# Mutations in a minibinder against a DUF1573 domain-containing protein

The target is a DUF1573 domain-containing protein from a Bacteroidota bacterium.

Target sequence: MRSVLWWGGLALAWAQGVLQVAPVEHPFGRVRQGTLVKATFTLRNSGTEAVQIQDIKPSCNCSVLSWERRTLLPGDSLKVEATFNTAGKVGRQRKSFAVLSTAQNSPLLFYLVGEVEASTPYGDE

Starting binder sequence: QKYNWESFIRRLLDREGPDGVVEHMQMFPESERRDIVRTIREVVRRKGSERYERLLELAEREFGFSQ

Here is the predicted structure of the unmutated complex.
């Protein structure tokens, strides 16, 4: 008769949702002022429990996010499209977004990073 | 609490410093900002870290002190 009792064998009592985002930072390079910068990020539930995405908030009113509202089971992925309006912006830009969810590591941040060049009054046509 | 604010604040503080934390706090409604300030206060009481004391000073100045 064998004993199967182990002390630290399994932390199975700790079911938790964990989100990962890829990429954490999306470089958009250099764009002219007025360009709409679009980027796709992938959220993945790398945990052992379902995760609900409650909201994804931009750091400023200059950005919009689009994603499918559904529960992420363990191993599921979800694409998030971010759009950054560069109108009225010049120079280095670093825009952050917060994923609010039931995951243990909520809130989770991801970023758009790049440079916005000023438009000239006569050169844009 | 709805989120693990201590972990979030620590990660953000390490990455962007106290000014960065205060900037990102604007993304959240007042009730959550209140939870964040309470969390910062608790860490200051527990650890006495200069960075967290600076963060608390900036956050209270920017958002006021709420009960």
């Amino acid at each position: 008769m064998r004993s199967v009792l182990w002390w630290g064998g399994l932390a199975l009592a700790w079911a938790q949702g964990v989100l990962q985002v890829a990429p954490v930072e999306h470089p958009f390079g250099r764009v002219r002022q007025g360009t709409l910068v679009k980027a796709t990020f992938t959220l993945r539930n790398s945990g052992t429990e379902a995760v609900q995405i409650q909201d994804i908030k931009p750091s400023c009113n200059c950005s919009v996010l689009s994603w499918e509202r559904r529960t992420l089971l363990p191993g599921d992925s979800l694409k998030v499209e971010a759009t950054f309006n560069t109108a009225g912006k010049v120079g280095r830009q670093r825009k952050s977004f917060a994923v609010l969810s039931t995951a243990q590591n909520s809130p989770l941040l991801f970023y758009l990073v790049g440079e916005v060049e000023a438009s000239t009054p006569y050169g844009d046509e | 609490q709805k989120y693990n604010w201590e972990s979030f604040i620590r990660r953000l503080l390490d990455r962007e410093g106290p000014d960065g934390v205060v900037e990102h706090m604007q993304m959240f409604p007042e009730s959550e900002r209140r939870d964040i300030v309470r969390t910062i206060r608790e860490v200051v009481r527990r650890k006495g870290s200069e960075r967290y004391e600076r963060l608390l000073e900036l956050a209270e100045r920017e958002f006021g002190f709420s009960q």

All structures and outcomes here are computational predictions, untested by experiment.

1. The mutant E6D+R11E+R61K is predicted to strengthen binding and becomes the working design. In the binder's first helix, Arg11 hydrogen-bonds to the backbone of target Pro107, whereas Glu11 has no lasting partner in this mutant. Positions 6 and 61 stay off the interface. Binder Phe28 trades target Pro107 for Lys57, and binder Glu16 loses its hydrogen bond to target Tyr111. These contacts do not explain the gain, and no single mutation can be credited.

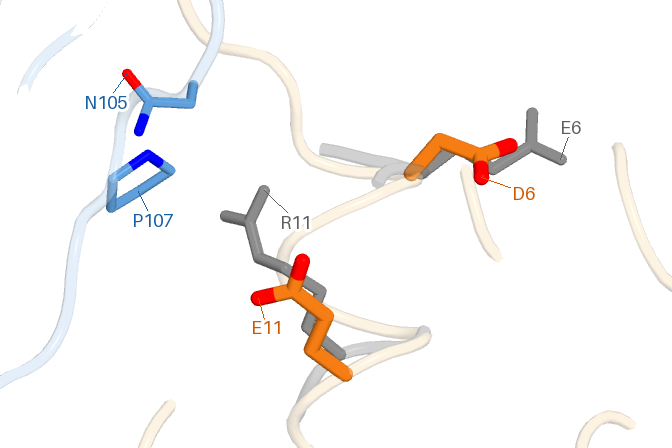
R11E and E6D with target Asn105 and Pro107, showing old side chains in gray, new ones in orange and target residues in blue. Throughout, dashed lines are the polar contacts of just the one model drawn; only those that persist from model to model count as bonds in the text.

2. Q26S leaves predicted binding about the same and is not kept. Neither glutamine nor the smaller serine at this second-helix position makes steady contact with the target.

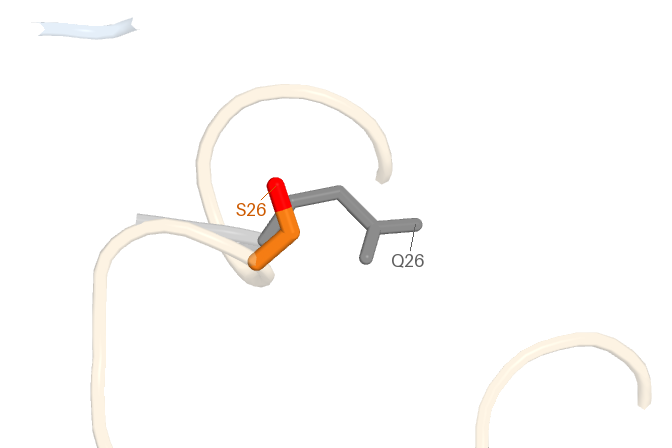
Q26S, with no target residue near enough to draw.

3. With W5L+F8L+E16G, the modelled interface deteriorates sharply. In the working design, Trp5 and Phe8 rest against target Pro107, Phe8 also meets Leu109, and Glu16 forms a salt bridge with target Arg94. The mutant cannot be placed reliably on the target. Leucine offers less surface than an aromatic ring, and glycine removes the charge and tends to loosen a helix, so any of these changes could contribute.

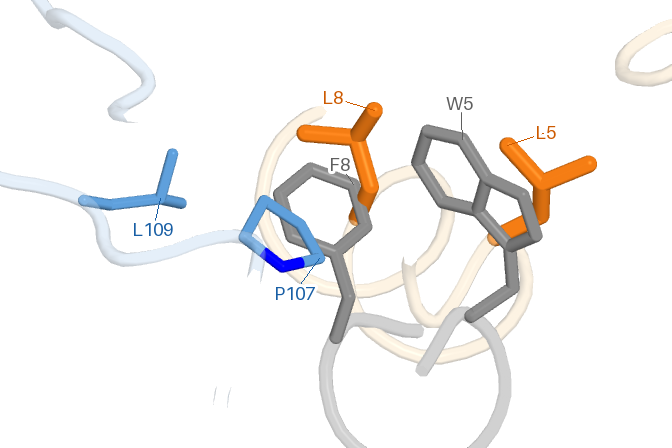
F8L and W5L with target Pro107 and Leu109.

4. Y3N+F28Y+E32R is predicted to weaken binding greatly. Binder Tyr3, in the opening loop, hydrogen-bonds to target Gln54 and lies against Leu100, Ser106 and Pro107. Binder Phe28, in a later loop, touches target Lys57 and Leu100, while Glu32 in the third helix has no steady partner. The mutant's position is too uncertain to assign contacts. Losing the Tyr3 ring is a plausible cause, though the added hydroxyl and the charge reversal may also matter.

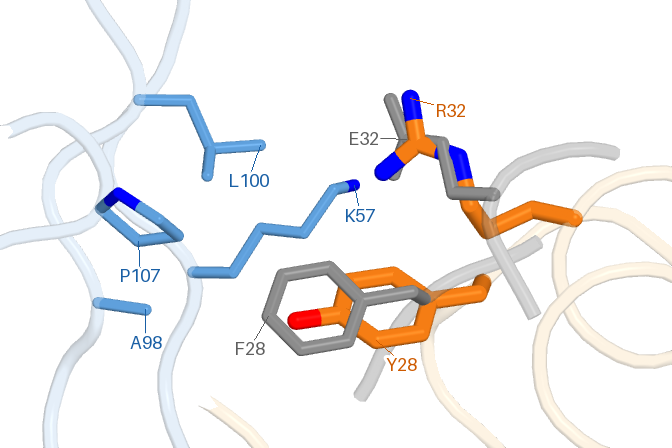
F28Y and E32R with target Lys57, Ala98, Leu100 and Pro107.

5. With R15K+E32Q+E53R, the modelled interface improves, and all three mutations are carried forward. In the binder's first helix, Lys15 gives up arginine's hydrogen bond to target Tyr111 but stays against the ring and gains a salt bridge with Glu25. It remains near the like charge of target Arg94. Binder Glu11 now touches target Leu109 and hydrogen-bonds to Tyr111. Binder Gln32 only grazes target Leu100, and position 53 stays out of contact. The rearranged polar contacts may explain the gain, although R15K is not tested alone.

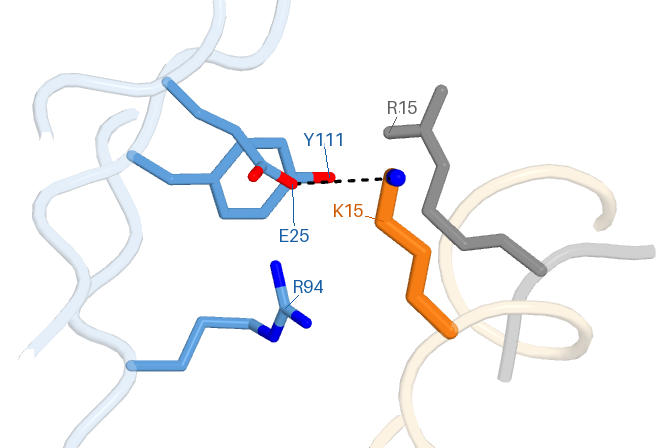
R15K with target Glu25, Arg94 and Tyr111.

6. D19E makes no appreciable difference to predicted binding, and the working design stands. The mutation lengthens an acidic side chain in the second helix, and neither version engages the target.

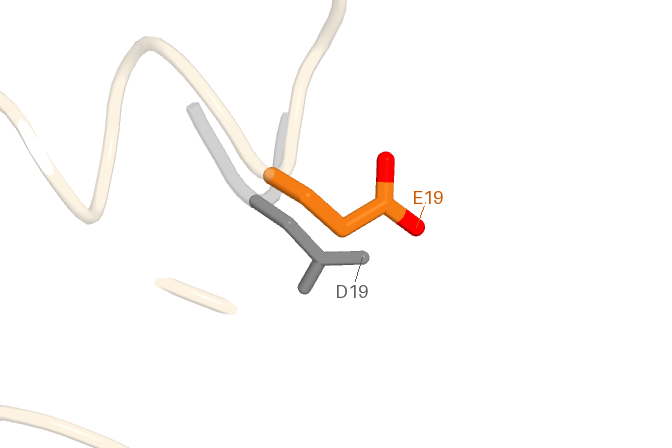
D19E, with no target residue within drawing range.

7. L12T is predicted to weaken binding substantially. Leu12, in the binder's first helix, makes a hydrophobic contact with target Leu109, which the shorter threonine scarcely reaches. Binder Glu11 loses its contacts with target Leu109 and Tyr111, and Lys15 its salt bridge with target Glu25, although Phe28 gains contact with target Ala98. Leucine probably helps seat the helix so that its polar neighbours reach their partners.

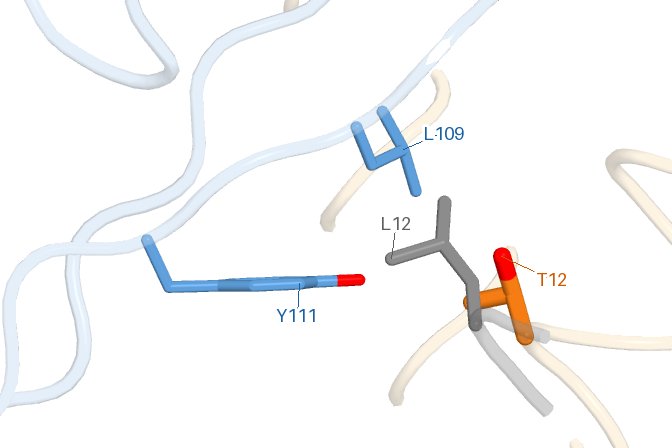
L12T with target Leu109 and Tyr111.

8. Under E11V, the modelled interface deteriorates markedly. Binder Glu11 lies along target Leu109 and hydrogen-bonds to Tyr111, and valine does neither. The cost could come from losing the carboxylate or from placing a β-branched residue in the helix.

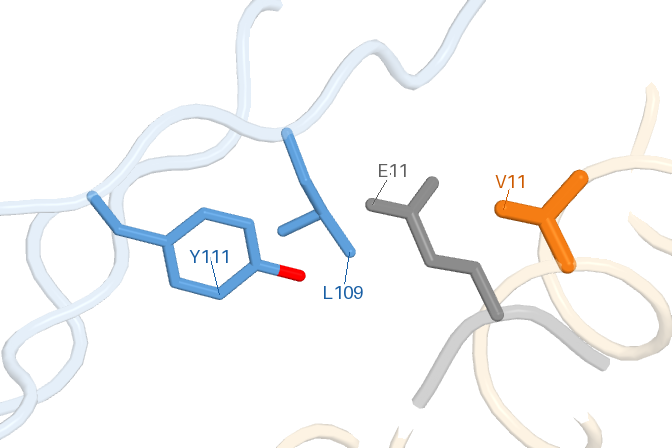
E11V with target Leu109 and Tyr111.

9. E16N is predicted to strengthen binding greatly and joins the working design. Glu16, in the binder's first helix, forms a salt bridge with target Arg94. Asn16 instead nestles against that arginine and hydrogen-bonds to both its side chain and its backbone. Binder Lys15 also closes on Arg94, bonding to it through its own backbone. Binder Glu23 gains contact with target Ser59, while Met27 leaves target Lys57. An amide can both donate and accept hydrogen bonds, and a short one appears to allow a closer fit to this target strand than the charged pair does.

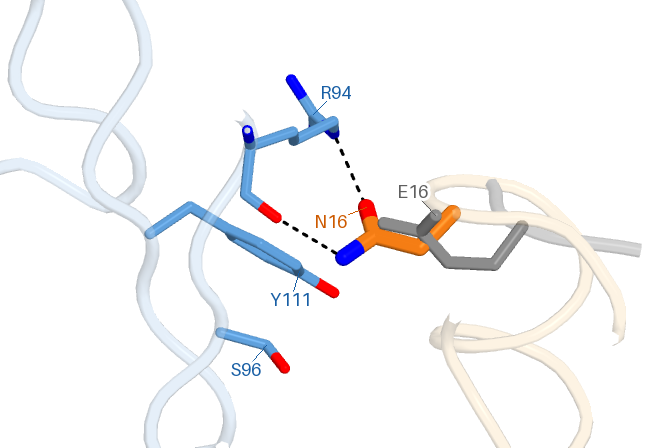
E16N with target Arg94, Ser96 and Tyr111.

10. For N4D+K15R+H24R, the prediction is much weaker binding. His24, in the binder's second helix, fits among target Pro58, Ser59, Ser96, Phe97 and Ala98, hydrogen-bonding to Ser96 and to the backbone of Lys57 and Pro58. Arg24 retains only Ser96 and brings positive charge near target Arg94. Binder Arg15 keeps the salt bridge to target Glu25 but loses the backbone bond to Arg94, and Asp4 preserves the main-chain bond to target Ser106. Binder Asn16 and Glu23 also lose contacts. Loss of the compact histidine seems the likeliest cause, but it is not isolated.

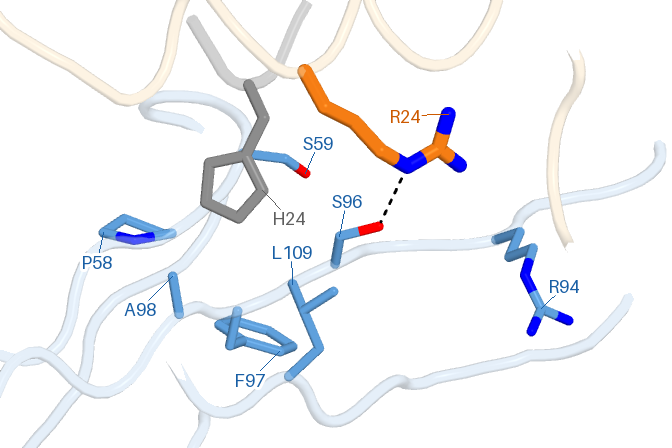
H24R with target Pro58, Ser59, Arg94, Ser96, Phe97, Ala98 and Leu109.

11. E11K+E23T+Q32N makes the modelled interface deteriorate severely. None of the new side chains holds a contact. Binder position 11 lets go of target Leu109 and Tyr111, and position 23, in the second helix, loses target Ser59 and a salt bridge with Lys95. Binder Gln32 has only glancing contacts to lose. The backbone-mediated bonds of binder Lys15 and Asn16 with target Arg94 also disappear. Removing acids that face a basic region may be responsible.

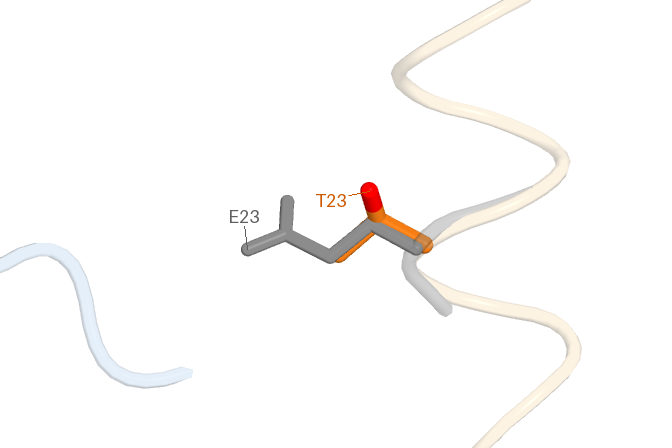
E23T, with the old binder laid onto the new pose and no target residue close enough to draw.

12. E11A+K15E+N16E is predicted to weaken binding by a wide margin. Binder Ala11 only brushes target Leu109 and cannot hydrogen-bond to Tyr111. Binder Glu15 pairs with target Arg94, replacing lysine's pairing with Glu25, while Glu16 loses asparagine's bonds to Arg94 and merely skims target Ser96 and Tyr111. Relieving the like-charge encounter at position 15 apparently cannot repay the combined losses.

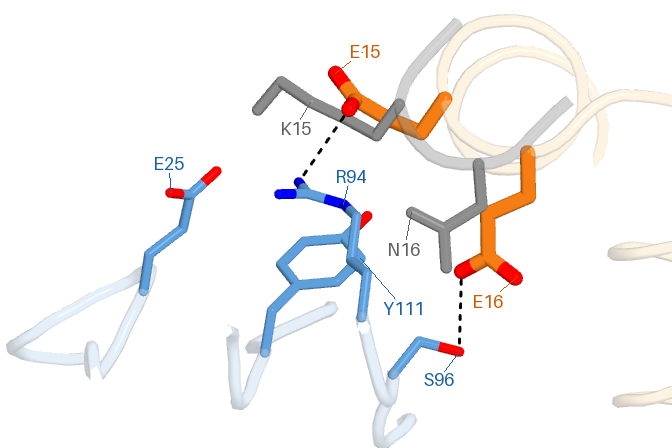
K15E and N16E with target Glu25, Arg94, Ser96 and Tyr111.

13. With L12E+E23K+Q32L, the modelled interface deteriorates greatly. Binder Glu12 still touches target Leu109 and adds a hydrogen bond to Tyr111, but Lys23 loses target Ser59 and Lys95, and Leu32 stays marginal. Binder Tyr3, Glu11 and Lys15 part from target Pro107, Leu109 and Glu25, respectively. A charge in a hydrophobic contact and a reversed charge opposite Lys95 are both plausible costs.

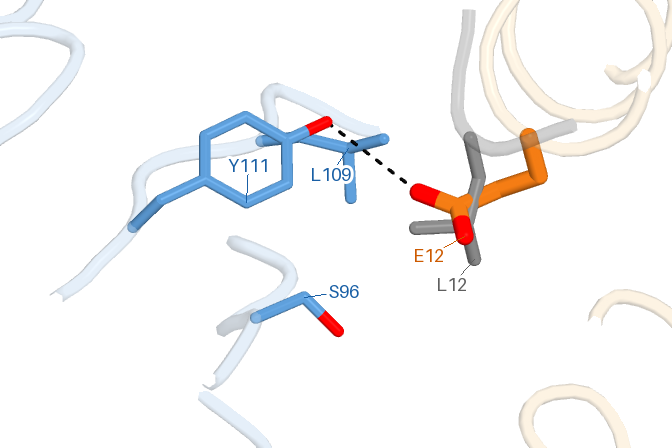
L12E with target Ser96, Leu109 and Tyr111.

14. E11D leaves predicted binding essentially unchanged, so Glu11 stays. The shorter Asp11 hardly reaches target Leu109 and Tyr111. Binder Leu12 picks up contact with Tyr111, and Lys15 no longer rests against target Arg94. Since aspartate is tolerated and valine is not, negative charge may matter more here than glutamate's particular contacts.

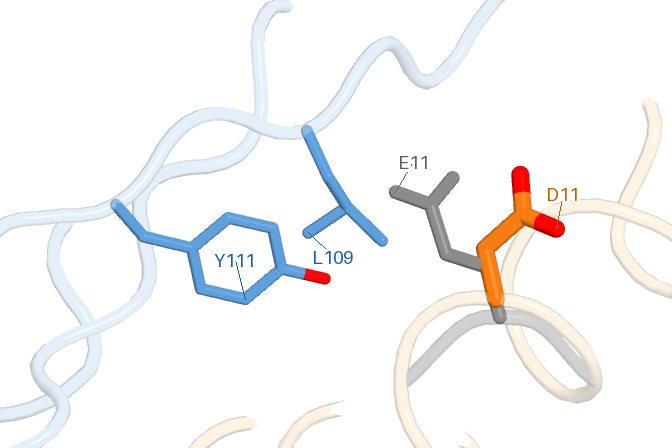
E11D with target Leu109 and Tyr111.

15. F8W is predicted to weaken binding sharply. Tryptophan meets target Pro107 and Leu109, as phenylalanine does. Farther away, however, binder Lys15 and Asn16 lose their backbone-mediated bonds with target Arg94, and Glu23 leaves target Ser59. The larger ring may shift the binder enough to spoil these distant contacts.

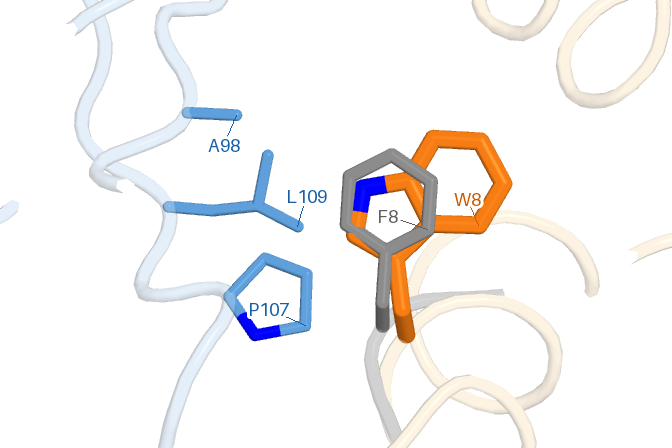
F8W with target Ala98, Pro107 and Leu109.

16. With Q1Y+N16Q+E23L, the modelled interface deteriorates substantially. At the binder's N-terminus, Tyr1 exchanges a hydrogen bond to the backbone of target Ser101 for contact with Thr102. Binder Gln16 touches target Arg94 without asparagine's hydrogen bonds, and Lys15 loses its hold on that arginine. Binder Leu23 only grazes target Ser59 and cannot pair with Lys95. Glutamine may be too long for its site, though the other mutations could share the blame.

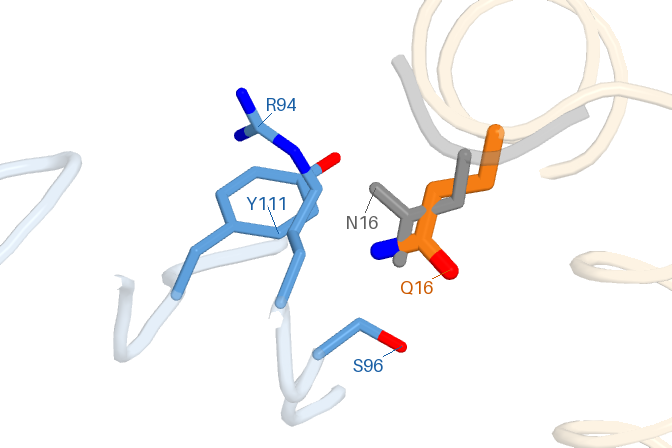
N16Q with target Arg94, Ser96 and Tyr111.

The best design overall is mutant 9, which carries E6D+R11E+R15K+E16N+E32Q+E53R+R61K. It is predicted to bind far more strongly than the starting design, and its interface is modelled with confidence.

Final binder sequence: QKYNWDSFIRELLDKNGPDGVVEHMQMFPESQRRDIVRTIREVVRRKGSERYRRLLELAEKEFGFSQ

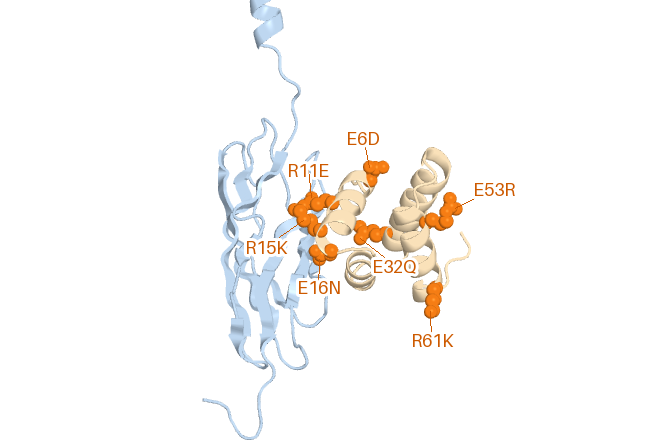
The whole final complex, with the target in pale blue, the binder in pale orange and side chains that differ from the start as orange spheres.

The predictions favor a binder that covers target Leu100, Pro107 and Leu109 with well-fitted aromatic and aliphatic side chains, here Tyr3, Trp5, Phe8, Leu12 and Phe28. Single mutations support phenylalanine over tryptophan at position 8 and leucine over threonine at 12, while evidence for the others comes from combined mutants.

Beside this patch, they favor asparagine at binder position 16 to hydrogen-bond with target Arg94, and either acidic residue at 11. With less certainty, they favor lysine at 15 opposite target Glu25, glutamate at 23 opposite target Lys95, and histidine at 24 against target Pro58 and Ser96. The changes to avoid are shrinking or overfilling the hydrophobic contacts, removing the acids at 11 and 23, and replacing the compact hydrogen-bonding residues at 16 and 24 with longer ones.